# Designing a minibinder against FAM72

The target is protein FAM72 from Chytridiomycetes.

Target sequence: MSSPSIHPQFRSKAVCTLNCRHCTTVICNRGMKAILLGDTRVELFSTDVPPFRVQLVEKDYMTRNCRCRIRDVACLGCGNVIGYHVTRPCERCLDSCNNGHFWMFLSDGVSAKERLDSTGVKTLLWAHLVKENTPTGCLGEAKYELLCR

Starting binder: MSYEEIERLAFEEVKKMIPDFERLTSADGNILRTEVDVAGYRVLVVVEYDEETGKWYKIPSVILRELN

Structure prediction before any mutation:
């Protein structure tokens, strides 16, 4: 099963703009509020596309709570580490119905603001970001996704 | 096998599987995301179009799983 569509339990989540808390630069327009599986009191924001104005720093390392490998992400505007990129999710995390996002931002490193839809009055939801731009061809199977940042 | 070697092989596979991906145009997108199987791994490959250079550039990949 290869599907670019978001798991149903995440479709009703709001889409957020994320800004660096330190220098206010825009990091991402496709943020989703998330909870760290290893400690559900830890709030994060995740995204499915490469964020703006960040750089991966240092080498990847294994997390202490699971066997995922991650690499720190720093804001290019100010140099602070504001999140991380998962380079190799562990099987447990991959199997536990995660949202399929591999860019994570710390709630103390970014601020979030819910976006409005095209009407300007309703919250933009992840269900509204469903993309029909994935080519299906005559084989009936998607080969790739084309996304906007 | 190292992450870097797996990532390189995955990008070469994307180039073979999606010929002319560099000529894809989209009013709605400049990020291509796909999964490929290489070297016993399933790899998520992300490629970004850089408007300043007119070229697609690879973004760090994710090794999703080891295949059996």
């Amino acid at each position: 099963m290869s599907s670019p569509s978001i798991h149903p339990q995440f479709r009703s989540k709001a889409v957020c703009t994320l800004n660096c808390r330190h220098c206010t630069t825009v990091i991402c327009n496709r943020g989703m509020k998330a909870i760290l599986l290893g400690d559900t009191r830890v709030e994060l924001f995740s995204t499915d596309v490469p964020p703006f104005r960040v750089q991966l720093v240092e080498k990847d390392y294994m997390t202490r709570n699971c066997r995922c490998r991650i690499r720190d992400v720093a804001c290019l505007g100010c140099g602070n580490v504001i999140g991380y990129h998962v380079t190799r999710p562990c099987e447990r995390c991959l199997d536990s119905c995660n949202n399929g996002h591999f860019w994570m931002f710390l709630s103390d490193g970014v601020s979030a603001k819910e976006r409005l839809d095209s009407t300007g009055v309703k919250t933009l939801l992840w269900a509204h970001l469903v993309k029909e731009n994935t080519p299906t061809g005559c084989l009936g199977e998607a080969k790739y996704e084309l996304l906007c940042r | 096998m190292s992450y870097e070697e797996i990532e390189r092989l995955a990008f070469e596979e994307v180039k073979k599987m999606i010929p002319d991906f560099e000529r894809l145009t989209s009013a709605d997108g400049n990020i291509l995301r796909t999964e490929v199987d290489v070297a016993g791994y399933r790899v998520l490959v992300v490629v970004e179009y850089d408007e300043e250079t007119g070229k697609w550039y690879k973004i760090p990949s994710v090794i999703l799983r080891e295949l059996n």

All structures and binding outcomes here are computed predictions, not measurements.

## 1. E66F

Binder E66, on strand 4, only grazes target R88. What happens if it becomes phenylalanine?

Prediction: The variant scores far below the parent sequence, the best design so far, and is dropped. No reliable pose emerges. Losing a negative charge near R88 may contribute.

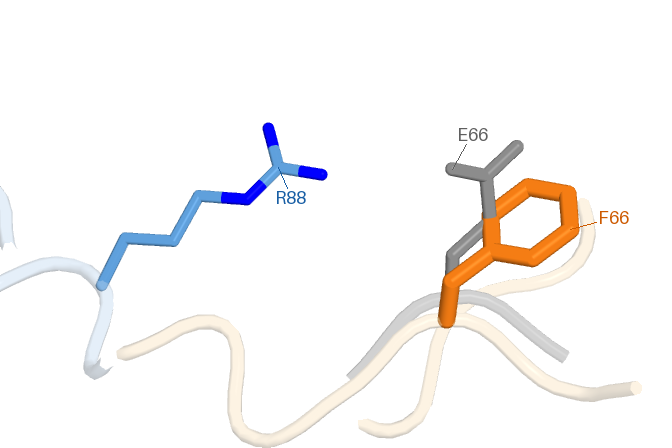
E66F overlaid on the parent's pose near target R88, with the old side chain gray, the new one orange and the target blue. Each close-up shows one of several predicted models, with close polar atoms joined by dashes; the text counts only contacts that most of the models share.

## 2. G29L

Binder G29 sits in a loop, brushing target L147 and C148. How does leucine fare here?

Prediction: It is expected to be a much weaker binder, with no dependable placement. The loop may rely on glycine's flexibility.

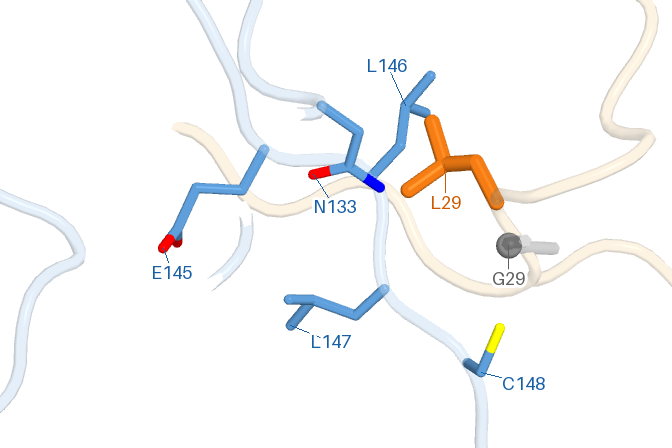
G29L overlaid on the parent's pose, near target L146, L147 and C148.

## 3. L24Y

On helix 1, binder L24 rests against target Y144. Does a tyrosine suit that neighbor?

Prediction: The edit is predicted to impair binding. The pose is uncertain, so contacts cannot explain why.

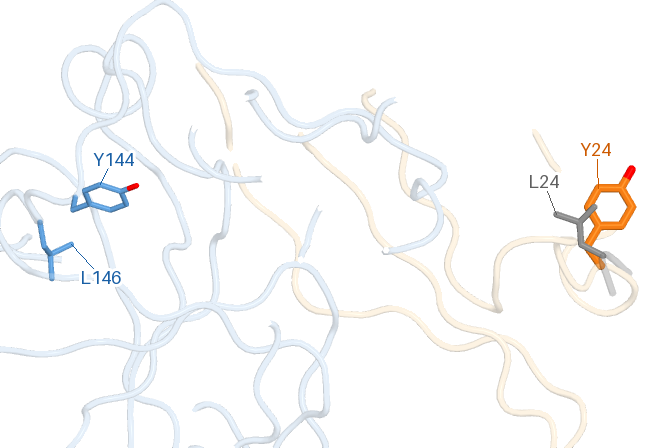
L24Y with target Y144 and L146.

## 4. I31M, T34I, I59L

On binder strand 1, I31 touches target V49, P50, L147 and R149, while T34 touches Y144 and hydrogen-bonds to the K143 backbone. Binder loop residue I59 meets target P50 and W103. What follows from changing all three?

Prediction: This variant is predicted to bind far better and becomes the parent sequence. M31 keeps its backbone bond to target L147, I34 packs against A142 and Y144, and L59 retains P50. Binder E66 gains a salt bridge to target R88. Added nonpolar contact at position 34 may help, but no edit is tested alone.

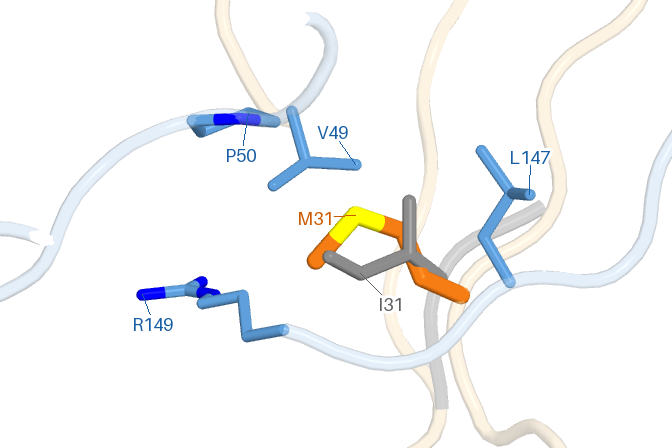
I31M among target V49, P50, L147 and R149.

## 5. R33V

Binder R33, on strand 1, bonds to the backbones of target D48 and E145, forms a salt bridge with E145 and lies against L147. Can valine take its place?

Prediction: The variant scores far below the parent sequence and cannot be placed reliably. Valine probably lacks the reach and charge this acidic patch favors.

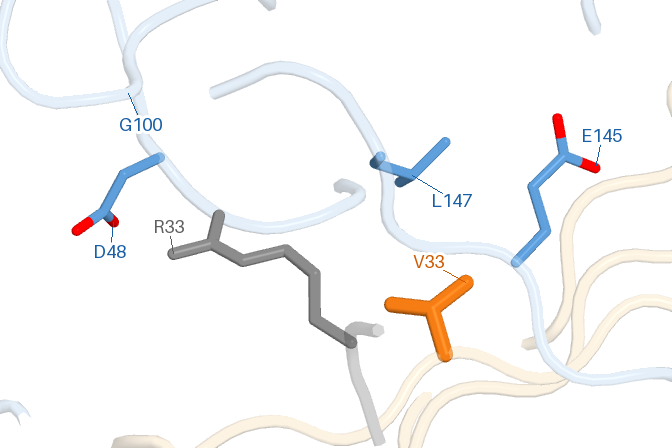
R33V with target D48, E145 and L147.

## 6. Y3L, N30R, I63V

Binder Y3, on helix 1, touches target T87. Binder strand residues N30 and I63 pair with the backbones of target L147 and T87 respectively, and I63 also contacts R88. How do these edits fare together?

Prediction: Binding is predicted to be far worse, with no trustworthy pose. Smaller side chains around T87 and R88 may cost packing, though N30R could also be responsible.

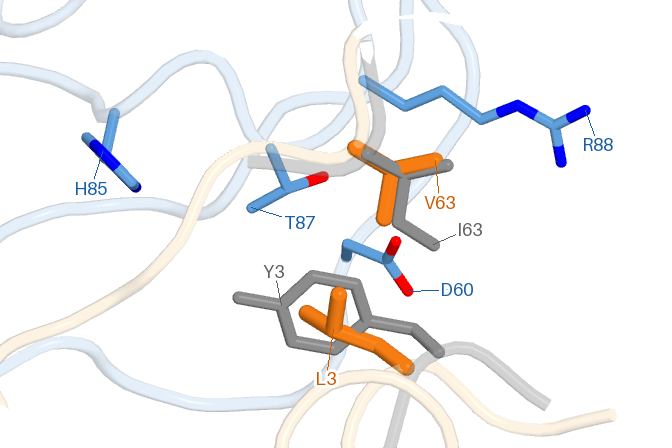
I63V and Y3L near target D60, H85, T87 and R88.

## 7. V46Y

Binder V46, on strand 2, contacts target P50. What does a much larger side chain do?

Prediction: It is predicted to improve binding, and Y46 joins the parent sequence. The tyrosine lies against target V49 and P50 and hydrogen-bonds to the D48 backbone, while binder R33 gains a salt bridge to D48. A ring tipped with a hydroxyl seems to suit nonpolar surface beside exposed backbone.

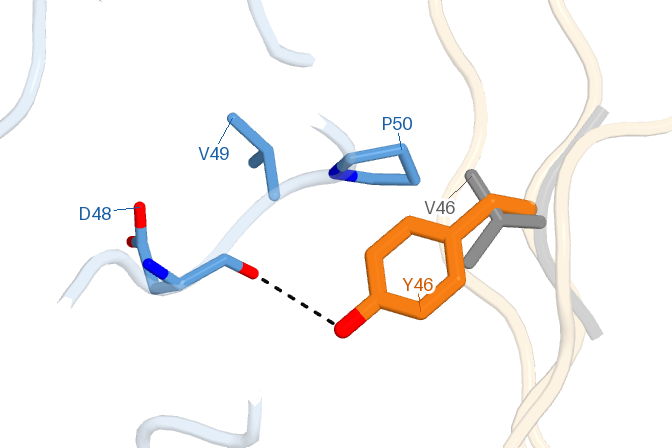
V46Y with target D48, V49 and P50.

## 8. N30I

On strand 1, binder N30 pairs backbone to backbone with target L147. Does its side chain matter?

Prediction: The variant scores about level with the parent sequence, which stays. I30 contacts target L146, but the L147 bond disappears, as does binder S61's bond to target H85. Gains and losses may cancel.

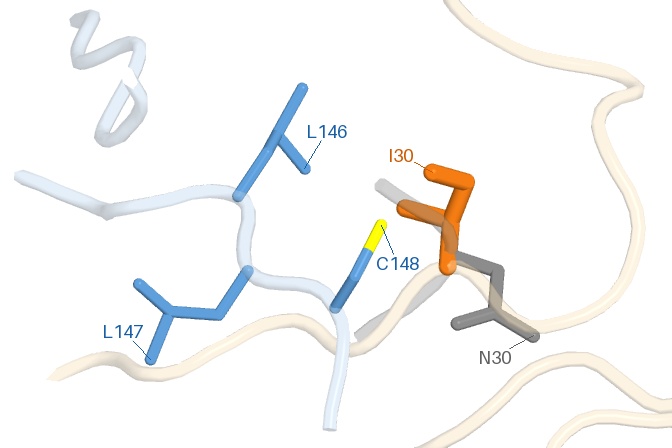
N30I beside target L146, L147 and C148.

## 9. Y3N, L24I, L44T

Binder Y3 and L24 touch target T87 and Y144 respectively, and L44, on binder strand 2, meets target F102. What comes of a more polar set?

Prediction: A far weaker binder is expected. N3 hydrogen-bonds to target D60 and R88, and I24 touches L139 and Y144, but T44 has no lasting contact. Lost packing at F102 may outweigh the new bonds, though the edits are not separated.

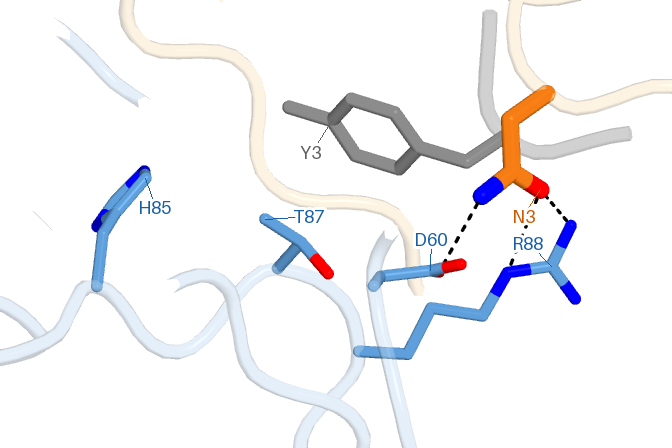
Y3N with target D60, H85, T87 and R88.

## 10. Y46L

Binder Y46 engages target D48, V49 and P50. How does leucine compare?

Prediction: The variant is predicted to bind worse. L46 keeps only P50, much as valine does, which suggests that tyrosine's reach and hydroxyl matter beyond simple hydrophobicity.

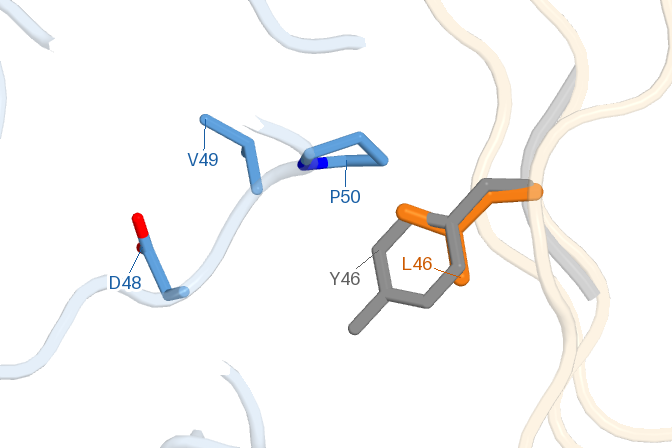
Y46L with target D48, V49 and P50.

## 11. D28L, L32R, R42K

Binder loop residue D28 skims target P135 and L146 through C148. On the binder's strands, L32 rests on target Y144 and R42 grazes M1. What does rearranging these charges do?

Prediction: Predicted binding is essentially unchanged, and the edits are not kept. L28 meets target P135 and L146, R32 lies along Y144 and L146, and K42 has no stable partner. Losing binder R33's salt bridge to target D48 may offset the added packing.

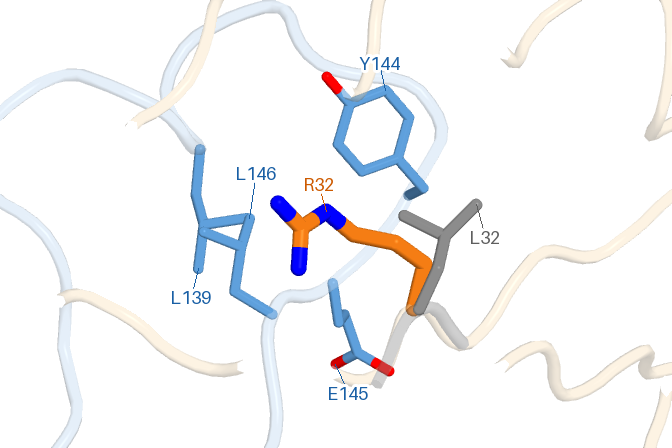
L32R near target L139, Y144, E145 and L146.

## 12. L24F, R33E, L64G

Binder L24 touches target Y144, R33 pairs with target D48 and E145, and L64, on strand 4, contacts target L94 and F102. How does the complex respond to these edits?

Prediction: The variant scores far below the parent sequence. The pose shifts, leaving all three new residues with little or no contact. Repulsion between E33 and the acidic patch is plausible, though the other edits may contribute.

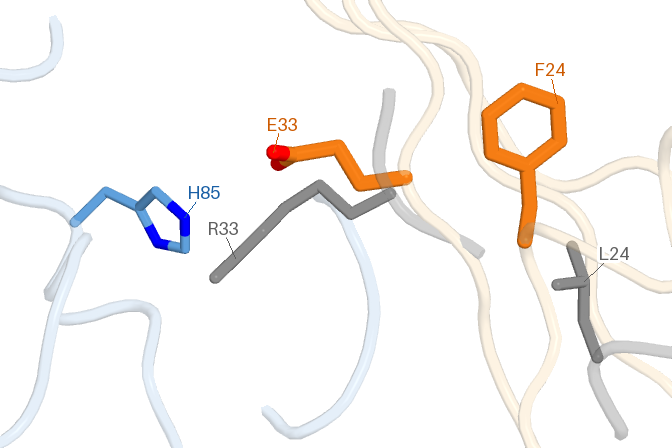
R33E and L24F with target H85, the old binder overlaid on the new pose.

## 13. L64F

Binder L64 sits against target L94 and F102. Is an aromatic ring a better match?

Prediction: The edit is predicted to impair binding. F64 keeps both partners and adds target P89, but binder L44 loses F102, among other changes. The ring may crowd neighboring packing.

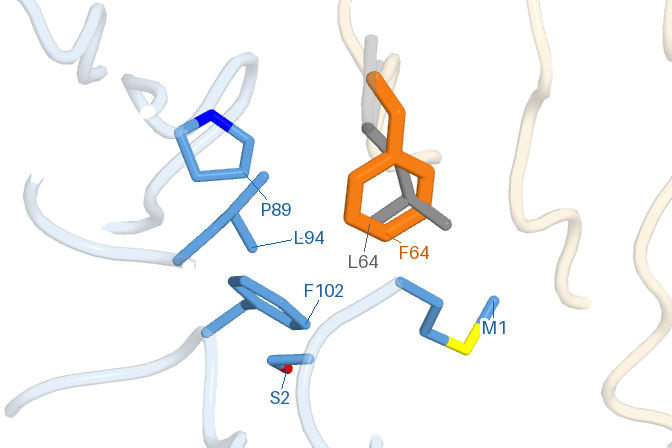
L64F with target P89, L94 and F102.

## 14. V62A

Binder V62, on strand 4, touches target P89 and F102. What if it is trimmed to alanine?

Prediction: A weaker binder is expected. A62 retains F102 but loses P89, probably because a methyl group cannot span the patch.

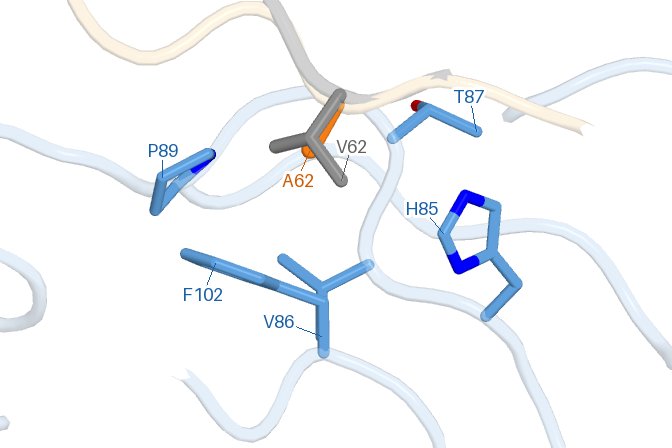
V62A near target T87, P89 and F102.

## 15. E35D, R42A, Y46K

Binder strand residues E35 and R42 brush the target's N-terminus, and E35 also grazes A142 and K143. Binder Y46 engages target D48 through P50. Where does this combination land?

Prediction: It scores far below the parent sequence. The binder adopts a different pose, with K46 bonding to target Q55 and neither D35 nor A42 holding a contact. Losing tyrosine probably contributes, given Y46L.

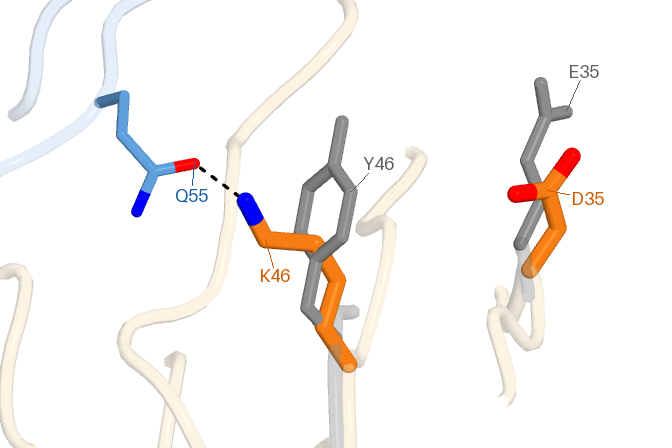
Y46K and E35D with target Q55, the old binder overlaid on the new pose.

## 16. M31S, R33T, E48F

Binder M31 packs against target V49, P50, L147 and R149. Binder R33 forms salt bridges with target D48 and E145, as does E48, on strand 2, with target R149. What does replacing them do?

Prediction: The variant is predicted to bind far worse. In a shifted pose, S31 and T33 make only glancing contact and F48 none that lasts. Removing packing and charge pairing together likely loosens this region.

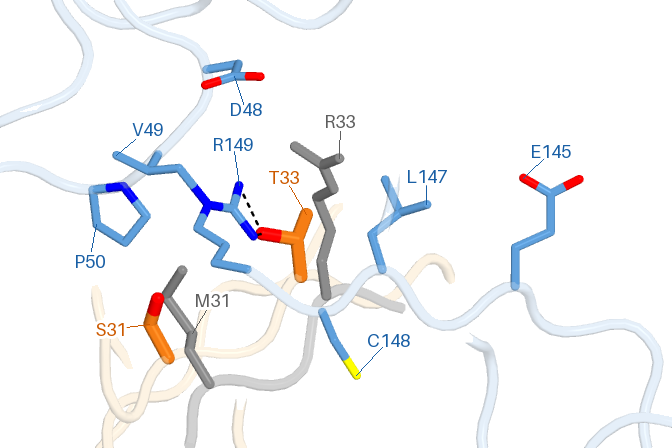
R33T and M31S near target D48, P50, E145, L147 and R149.

## 17. L44F, P60K, I63T

Binder L44 meets target F102, loop residue P60 nestles against target P50, L56 and W103, and I63 contacts target T87 and R88. How do these replacements fare?

Prediction: They are predicted to impair binding greatly, and no reliable pose forms. Lysine may suit proline's nonpolar surroundings poorly, but its effect is not isolated.

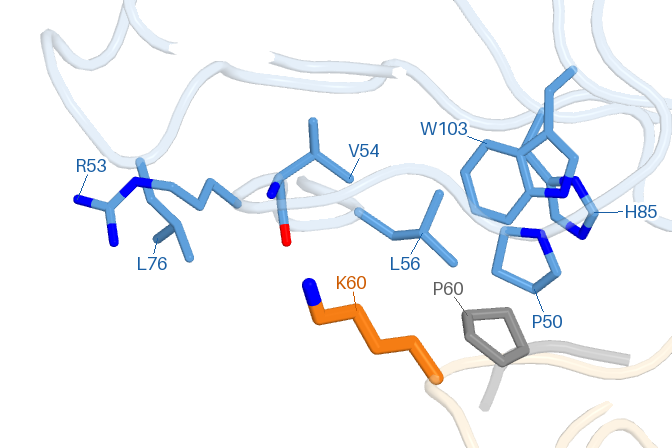
P60K overlaid on the parent's pose, near target P50, L56 and W103.

## 18. G29Y, P60Y, V62L

Binder G29 skims target L146 through C148, P60 touches target P50, L56 and W103, and V62 meets target P89 and F102. What if all three grow?

Prediction: The variant scores below the parent sequence. Y29 contacts target L146 and L147, Y60 trades L56 for H85, and L62 trades P89 for T87. Binder S61 loses its bond to target H85. These mixed changes give no clear cause.

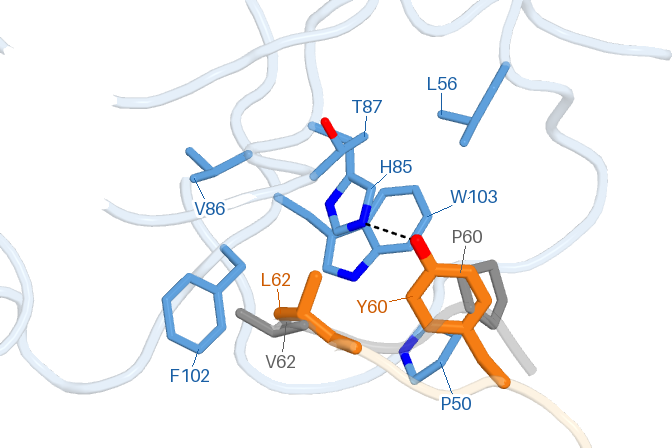
P60Y and V62L among target P50, H85, T87, F102 and W103.

## What does this target want from a binder?

The best design is variant 7, which carries I31M, T34I, V46Y and I59L and is predicted to bind far better than the start.

Final sequence: MSYEEIERLAFEEVKKMIPDFERLTSADGNMLRIEVDVAGYRVLVYVEYDEETGKWYKLPSVILRELN

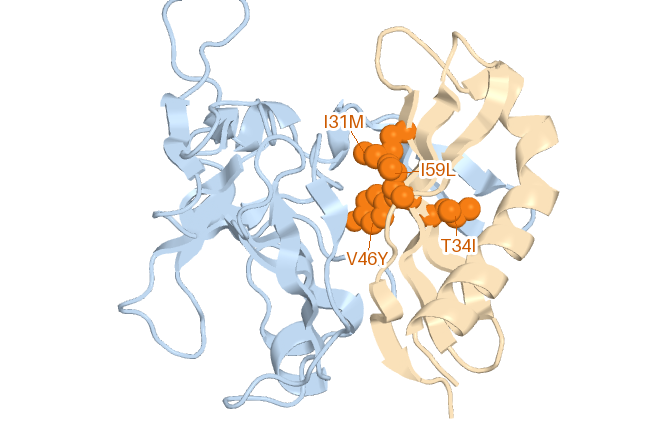
The final complex, with the target pale blue, the binder pale orange and side chains that differ from the start as orange spheres.

The predictions favor backbone pairing from binder strand 1 to target E145 and L147, and from strand 4 to target T87. Among binder side chains, they favor arginine at 33 for the target's acidic D48 and E145, and tyrosine at 46 to cover target V49 and P50 while bonding to the D48 backbone. Medium aliphatic residues, binder V62, L64 and probably L44, suit the patch around target F102.

Binder M31, I34 and L59 are favored as a group, and L24, G29 and E66 each outscore their single replacements. Binder P60 and E48 appear useful, though they are changed only in combinations. Positions 28, 30, 32 and 42 tolerate some change.

The predictions argue against valine or a negative charge at 33, smaller residues at 46 or 62, and aromatic rings at 24, 64 or 66. New contacts alone do not ensure better predicted binding, especially when established ones are lost.